Substitutions in an antibody Fv modelled against a small zinc finger protein

The surface covered by the binder consisted largely of loops, together with parts of nearby helices and strands, and mixed aromatic side chains with acidic and basic ones. It belonged to a small CPxCG-related zinc finger protein from Acrocarpospora, and the binder was an antibody Fv. All structures, and all rises, falls and unchanged results for binding, were estimated by computation rather than measured.

Target sequence: MAYADWLAIYDRSYEDPPSTNIAECPDCGARELRLAFVQDTWNPERGVPRFWCGSCLTGIFFCGFTMPENATVVSAAEIPNFRIISPDD

Starting design: VH: QVQLVQSGGGVVQPRRSLRLSCAASGFTFSKYAMHWVRQAPGKGLEWVAVISYDGSEKYYADSVKGRFTVSRDNSKNTLYLQMNSLRAEDTSVYYCARDLGESDPDQIATLELGTWGQGTLVTVSS VL: QPVLTQPPSASGSPGQRVTISCSGSSSRFGRSFVNWYQQLPGTAPKLLIYSNYKRPSGVPDRFSGSKSGTSASLAISGLQSEDEAVYYCAAPSYDRGNGVVFGGGTKLTVL

Structure prediction before any mutation:
């Protein structure tokens, strides 16, 4: 339930980054979702996405994607610690 | 030179357990995520599991979830696969493989499999 | 679980160019990267192409990869008898977190 819900919203946010601003957190309902990428140092076309709720600090991450146009690229230090939703929870 | 030397395979009865080992040399083991991949006789490759460079993150294929546990001992440069509740369909050659990219706290794996071990056969038969 | 579809076989004569396709069942395939592995008879797989098109050291440039949308392709030019092998595409699979999925493999025969 939770992981699949997060993944579905991430898919939309990846394809349409502005939609992230109006999407509701699957866990708490707040419109505080964030999508940012930490850019791969040896492949700049690639980034490690972080996708989380700024209100409840819950989210998911992935080990690499082609970054979308207009991706928000940050350093890891700019991303708050959040609880990672496991597909096994 | 980068090497992955595998051990621990063999013939085992259904519902029993077996632990596979993969000993690494020629690189800094603790900087790389590690994978297990299996291949049933005459069949294709099936990804089994990955463990992050420090062991903090583990992911499994649905076919083994809850029965297999990946682990590592970075002080011994060794990767393990604990296989419990074995079934006939687990019969395969099991490969360990090193993730291609050197990890850091921000990028724990590339999900690209660089160096592979030679494989070890596990046969589950009654 | 996402599926990567490859033709089960391909063939060519020495010196010819052969392509092997890999298509993903998920739109996520278009947003990730594809790797190719070569498995010679009786041996462990070997990384042939990574990040859609990059070659590891030691892989000759007659092997090339490309990706467009949900379709990826491995091309082998100047086909040689030692290229007879099974070729697998692979990509990240995120349905179970950070995993990998392989295609079914393409057995290449050199005539």

Heavy- and light-chain residues carry the prefixes H: and L:, and target residues have none. Numbering is sequential along each chain and follows no antibody scheme.

In the starting model, CDR-L1 faced the acidic helical residues D11 and E15, CDR-L3 lay along the loop from F62 to F65 and reached P87 and D88, and CDR-H3 covered the region around R46. Each step was made on the best design so far and compared with it.

Step 1 made L:R28K in CDR-L1, where the arginine rested against L7 and D11 and formed a salt bridge with D11. Computed binding stayed about level, and the starting design was retained. The lysine lost the L7 contact but preserved the salt bridge, suggesting that either positive side chain could serve here.

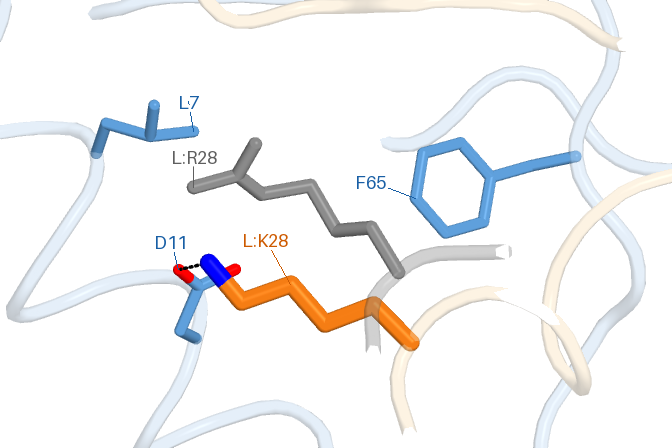
L:R28K is shown near L7, D11 and F65, with the old side chain in gray, the new one in orange and target residues in blue. Dashes in these pictures mark polar contacts in a single prediction; some don't hold up in repeat predictions, and the text doesn't count them.

Step 2 combined L:F33V in CDR-L1 with L:R96N in CDR-L3. The phenylalanine had lain against R46, while the arginine had contacted P87, hydrogen-bonded to its backbone and formed a salt bridge with D88. Computed binding went down, and neither substitution was kept. The valine still met R46 and gained contact with G64, including a backbone hydrogen bond, but the asparagine only grazed P87. L:Y94 also lost its hydrogen bond to G64. The decline could not be assigned to either substitution alone.

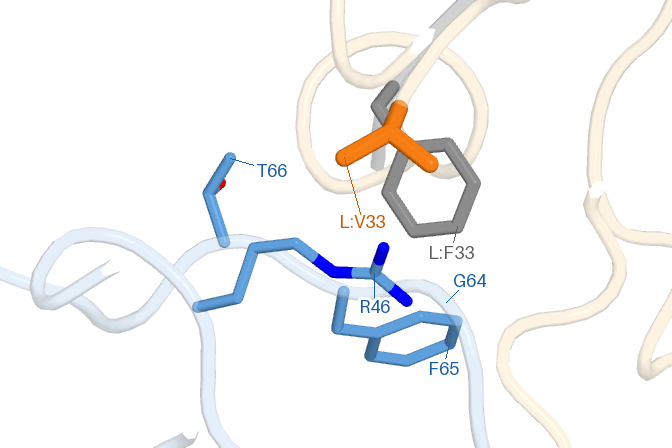
L:F33V is shown with target residues R46, G64, F65 and T66.

In step 3, L:Y94E replaced a CDR-L3 tyrosine that packed against F62 and F65, hydrogen-bonded to the G64 backbone and used its own backbone to bond with Y3. This sent computed binding down, so the tyrosine stayed. The glutamate retained only a marginal contact with Y3, and nearby L:R96 and L:G97 lost their hydrogen bonds to the target. A charged carboxylate was probably a poor replacement for a ring lying against phenylalanines.

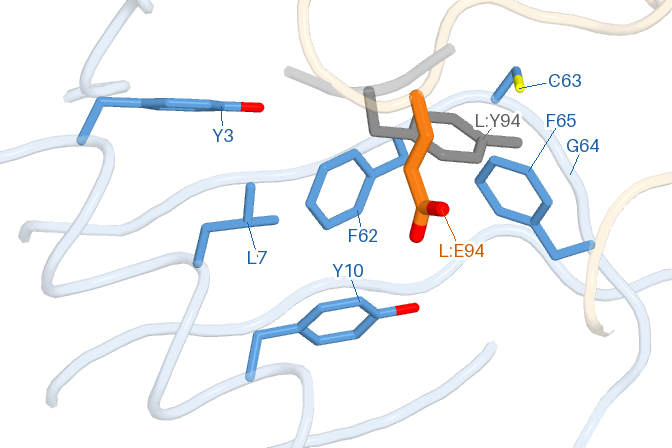
L:Y94E is shown with target residues including Y3, F62, G64 and F65.

Step 4 introduced L:Y53R in CDR-L2, where the tyrosine just reached E45. Computed binding was essentially unchanged, and the substitution was left out. The arginine did form a salt bridge with E45, but the cost of stripping water from the charges may have offset their attraction.

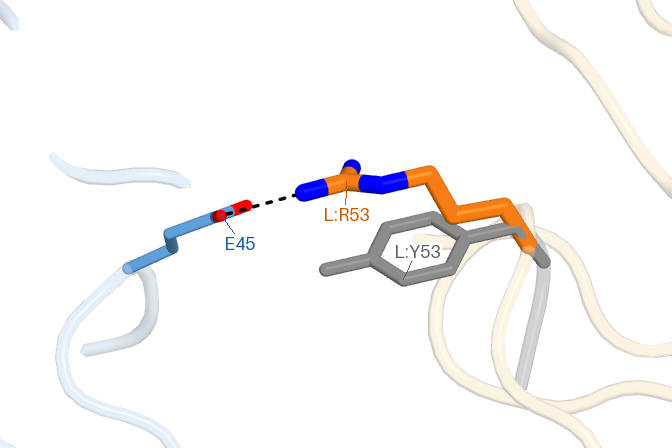
L:Y53R is shown beside target residue E45.

Step 5, H:E57Q, removed the charge from a CDR-H2 glutamate in faint contact with I84. With computed binding about the same, the starting design remained in place. The glutamine settled against F61, a contact that apparently added little.

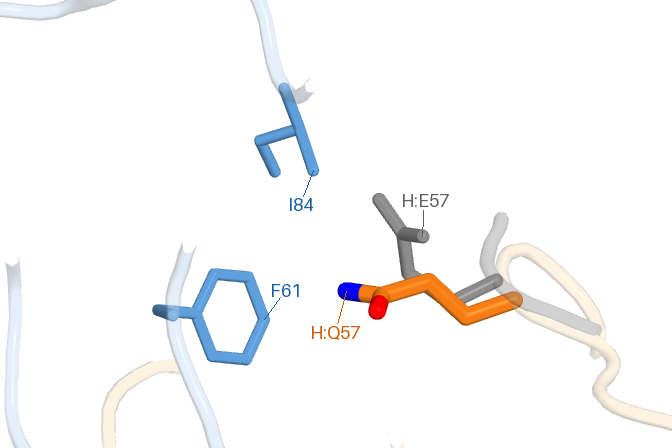
H:E57Q is shown with target residues F61 and I84.

In step 6, H:E102L changed a CDR-H3 glutamate that brushed W42. Computed binding held steady, and the glutamate was retained. The leucine found no lasting contact with the target, so its hydrophobic surface probably went unused.

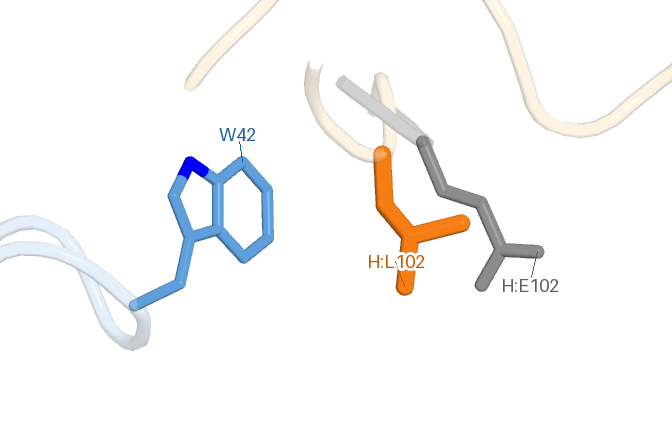
H:E102L is shown with target residue W42.

Step 7 made L:S51T in CDR-L2, where the serine lay at the edge of contact with N43 and R46. There was no appreciable shift in computed binding, and the substitution was not kept. Both the threonine and L:K54 formed hydrogen bonds to N43, while L:R96 lost its hold on P87. These changes may have cancelled out.

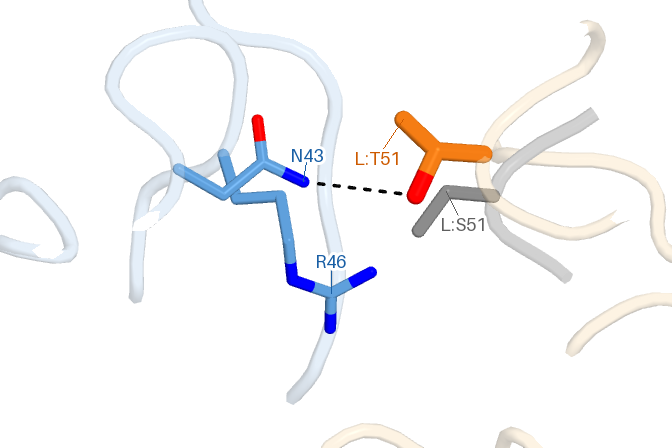
L:S51T is shown with target residues N43 and R46.

Step 8 made L:R96L, removing the arginine that contacted P87 and its backbone and paired with D88. Computed binding went up, and this became the best design so far. The leucine itself scarcely reached P87, but contacts shifted elsewhere: L:S32 and L:P92 came against F65, and H:D106 formed a salt bridge with R50. Meanwhile, H:I108 loosened from F61, and the hydrogen bonds from L:Y94 to G64 and from L:G97 to Y3 disappeared. The gain may have come indirectly from closer packing around F65, since the R50 salt bridge had appeared in earlier steps without an improvement. The result also suggested that losing this arginine was not in itself the cause of the decline in step 2.

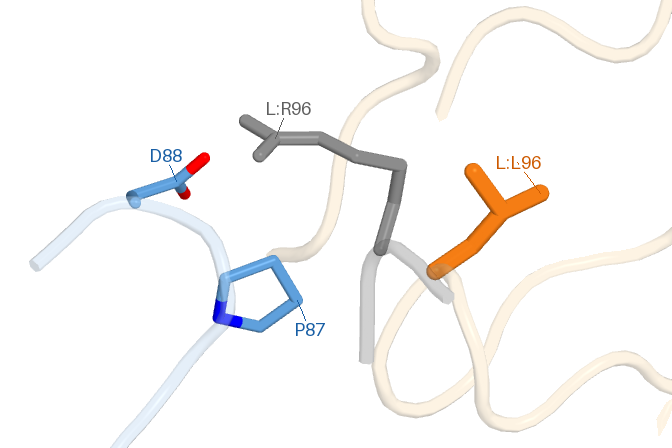
L:R96L is shown with target residues P87 and D88.

Step 9 tested L:Y94R on the design carrying L:R96L. Here the tyrosine lay against L7, Y10, F62 and F65, hydrogen-bonded to D11 and kept its backbone bond to Y3. Computed binding went down, and the substitution was discarded. The arginine preserved much of the packing and bonded to the C63 backbone, but lost Y10 and D11, while L:S32 and L:P92 came away from F65. A flexible, charged chain seemed to fill this site less well than the tyrosine ring.

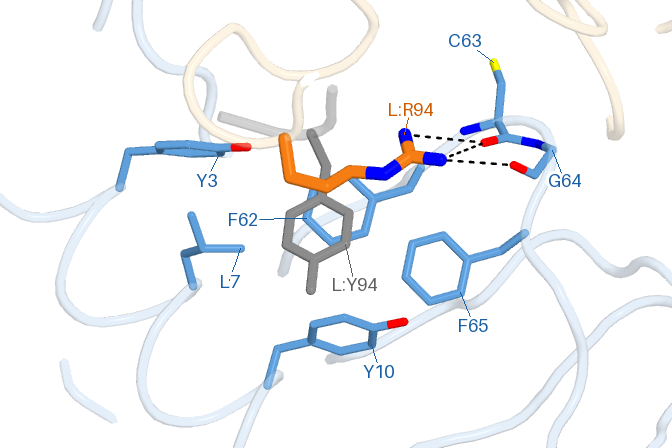
L:Y94R is shown with target residues including L7, Y10, F62, C63 and F65.

Step 10 repeated L:R28K in the new background, where the arginine still contacted L7 and paired with D11. Once more computed binding barely moved, and the arginine stayed. As before, the lysine gave up L7 and held the salt bridge, consistent with the L7 contact contributing little.

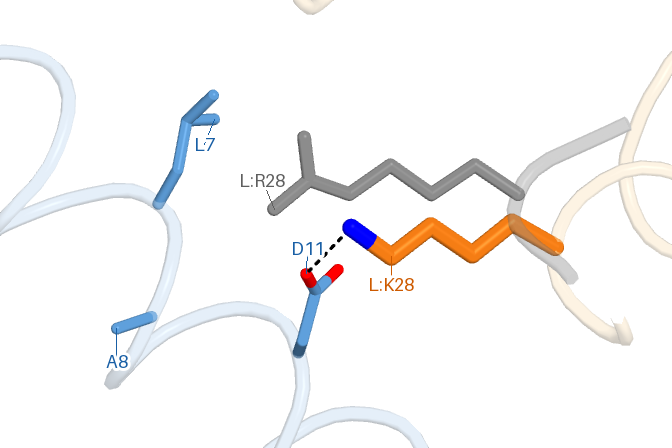
L:R28K is shown with target residues L7, A8 and D11.

In step 11, L:S32R replaced the CDR-L1 serine that now sat against F65. Computed binding went down sharply, and the substitution was rejected. The arginine made only glancing contact with G64 and T66, and neither it nor L:P92 packed against F65. There was probably too little room for a long, charged side chain.

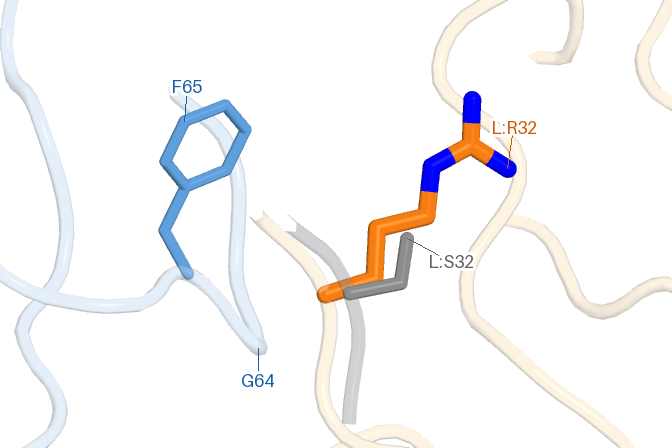
L:S32R is shown with target residues G64 and F65.

Step 12 changed the same serine next to F65, this time with L:S32A. Computed binding went up, and the alanine was carried forward alongside L:R96L. It too lay against F65, so the contacts alone did not explain the gain. A small nonpolar side chain plausibly suited the phenyl ring while avoiding the cost of burying a hydroxyl group.

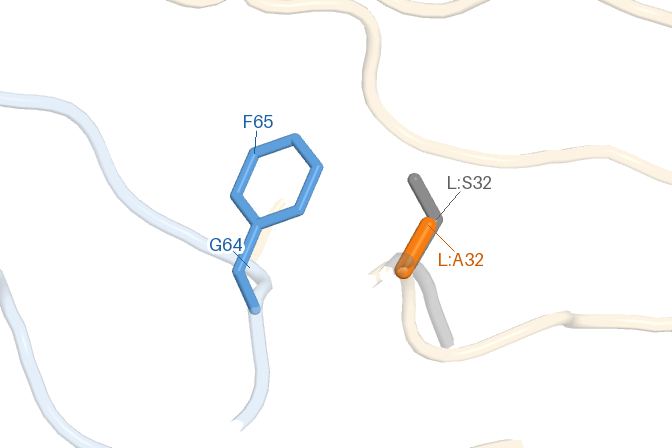
L:S32A is shown with target residues G64 and F65.

Step 13 made H:T110D in CDR-H3, where the threonine backbone hydrogen-bonded to R46. Computed binding remained much as it was, and the substitution was not adopted. The aspartate kept the backbone bond but formed no salt bridge with R46, and it lay near the negatively charged D40. That repulsion may have offset new contacts of H:D106 with A76 and L:F33 with G64.

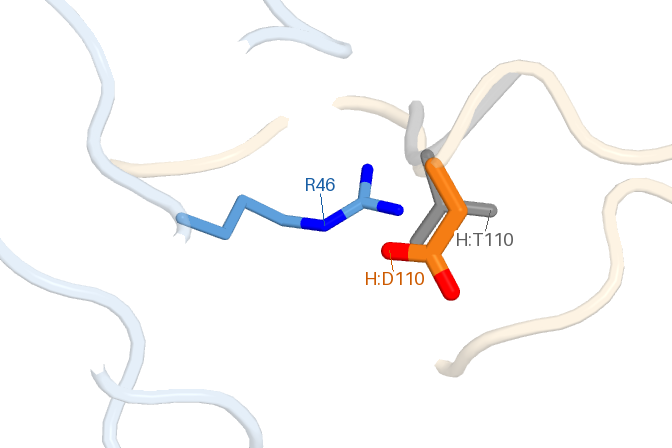
H:T110D is shown beside target residue R46.

In step 14, L:S93T added a methyl group to a CDR-L3 serine that lightly touched F65. The change brought computed binding down, and the serine was retained. The threonine touched F65 just as lightly, while H:D106 exchanged its R50 salt bridge for contact with A76. The local contacts offered no clear explanation.

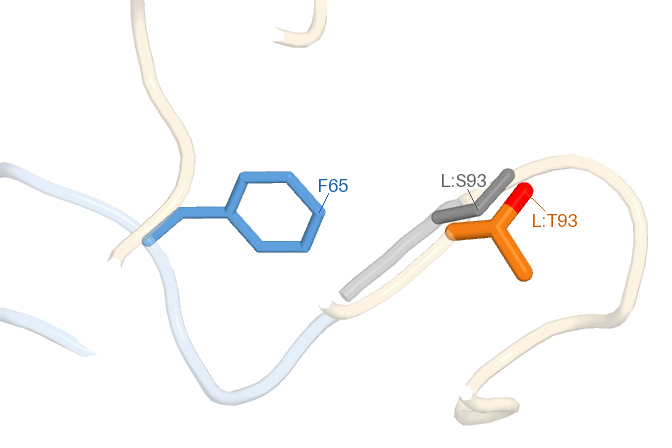
L:S93T is shown beside target residue F65.

Step 15 paired H:G101H with H:I108P, both in CDR-H3. The glycine had no stable target contact, and the isoleucine by now only skimmed F61 and C63. Computed binding went up, and both substitutions entered the best design so far. The histidine packed against W42 and the proline against V48 and F61. H:Q107 left V48 and engaged T41, including a hydrogen bond to its backbone, and H:D106 traded R50 for A76. New packing and a stiffer loop could both have helped, but the contributions of the two substitutions were not separated.

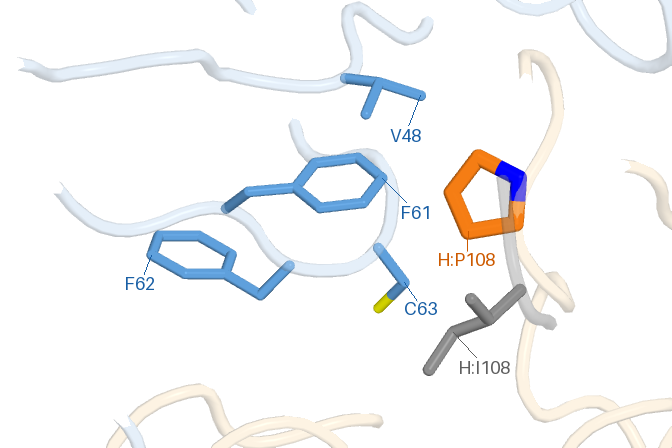
H:I108P is shown with target residues V48, F61, F62 and C63.

Step 16 introduced L:R31M in CDR-L1. The arginine formed salt bridges with D11 and E15, lay against Y14 and F65, and hydrogen-bonded through its backbone to T66. Computed binding went down by a large margin, so the arginine stayed. Methionine preserved the packing and backbone bonds but lost the salt bridges, which pointed to charge pairing with the acidic helix as a major contribution.

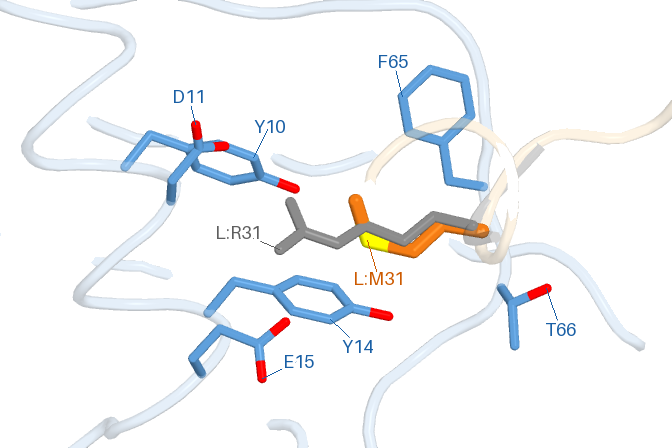
L:R31M is shown with target residues including D11, Y14, E15, F65 and T66.

In step 17, L:Y94W replaced the tyrosine that sat among L7, Y10, F62 and F65 and hydrogen-bonded to D11 and Y3. Computed binding went down, and the tryptophan was not kept. It held L7, F65 and the backbone bond to Y3, but lost Y10, F62 and D11. Taken with the glutamate and arginine results, this suggested that the site favored the particular shape and hydroxyl group of tyrosine.

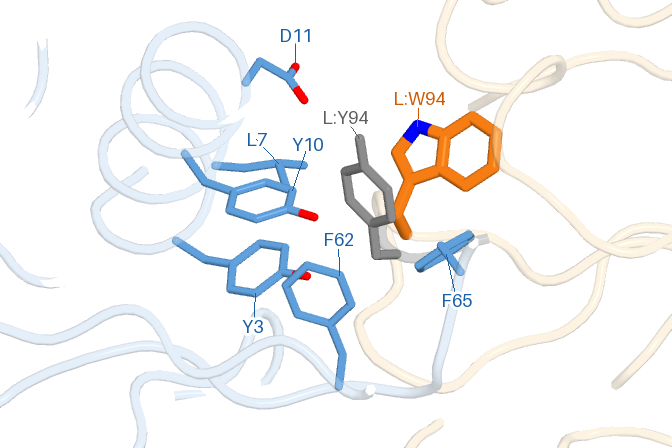
L:Y94W is shown with target residues Y3, L7, Y10, D11, F62 and F65.

Step 18 made L:F33N, removing a CDR-L1 ring that by then contacted E45, R46, F65 and T66. Computed binding went down with this change, and the phenylalanine was retained. The asparagine touched only R46, and that target residue lost both its packing with H:T110 and its salt bridge with H:E112. The ring probably bridged two target loops and helped position R46 for the heavy chain, a role also compatible with the decline seen when valine was included in step 2.

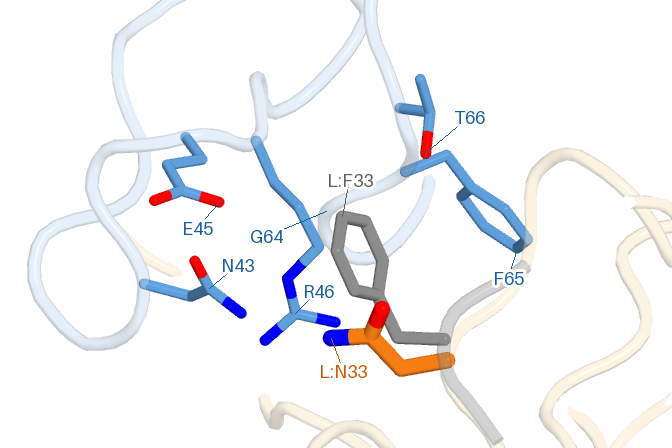
L:F33N is shown with target residues including E45, R46, F65 and T66.

The best design overall was the one from step 15, carrying L:R96L, L:S32A, H:G101H and H:I108P. Relative to the start, its computed binding had gone up greatly, and its interface was predicted with confidence.

Final design: VH: QVQLVQSGGGVVQPRRSLRLSCAASGFTFSKYAMHWVRQAPGKGLEWVAVISYDGSEKYYADSVKGRFTVSRDNSKNTLYLQMNSLRAEDTSVYYCARDLHESDPDQPATLELGTWGQGTLVTVSS VL: QPVLTQPPSASGSPGQRVTISCSGSSSRFGRAFVNWYQQLPGTAPKLLIYSNYKRPSGVPDRFSGSKSGTSASLAISGLQSEDEAVYYCAAPSYDLGNGVVFGGGTKLTVL

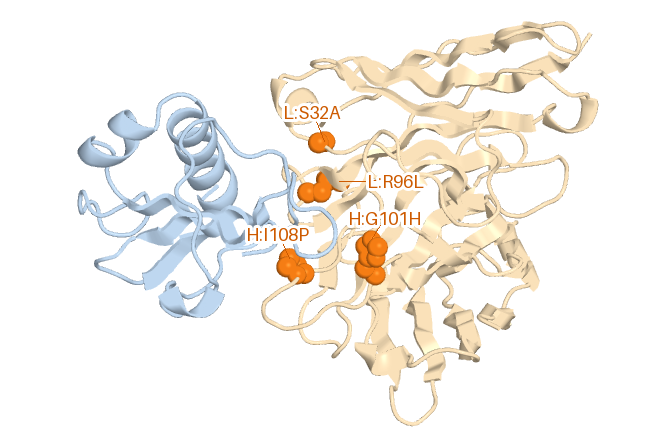
The whole final complex is shown with the target in pale blue, the binder in pale orange and the side chains that differ from the start as orange spheres.

The predictions favored a binder that packed closely around F65 and supplied positive charge to the neighboring acidic helix. The positions that most clearly carried the interface were L:R31, paired with D11 and E15; L:Y94, fitted among L7, Y10, F62 and F65; and L:F33, spanning R46 and F65. Beside F65, the small nonpolar L:A32 was preferred, whereas L:28 accepted either arginine or lysine. Leucine was favored over arginine at L:96 despite the lost salt bridge. In CDR-H3, H:H101 and H:P108 were favored as a pair, placing rings against W42, V48 and F61.

The predictions argued against removing the charge at L:31, putting a long charged residue at L:32, giving up the ring at L:33, using threonine at L:93, or exchanging L:Y94 for a charged residue or a larger ring. New polar contacts from CDR-L2 to N43 or E45 left computed binding about level, while the changes that raised it were associated with nonpolar packing against the target's aromatic loop residues.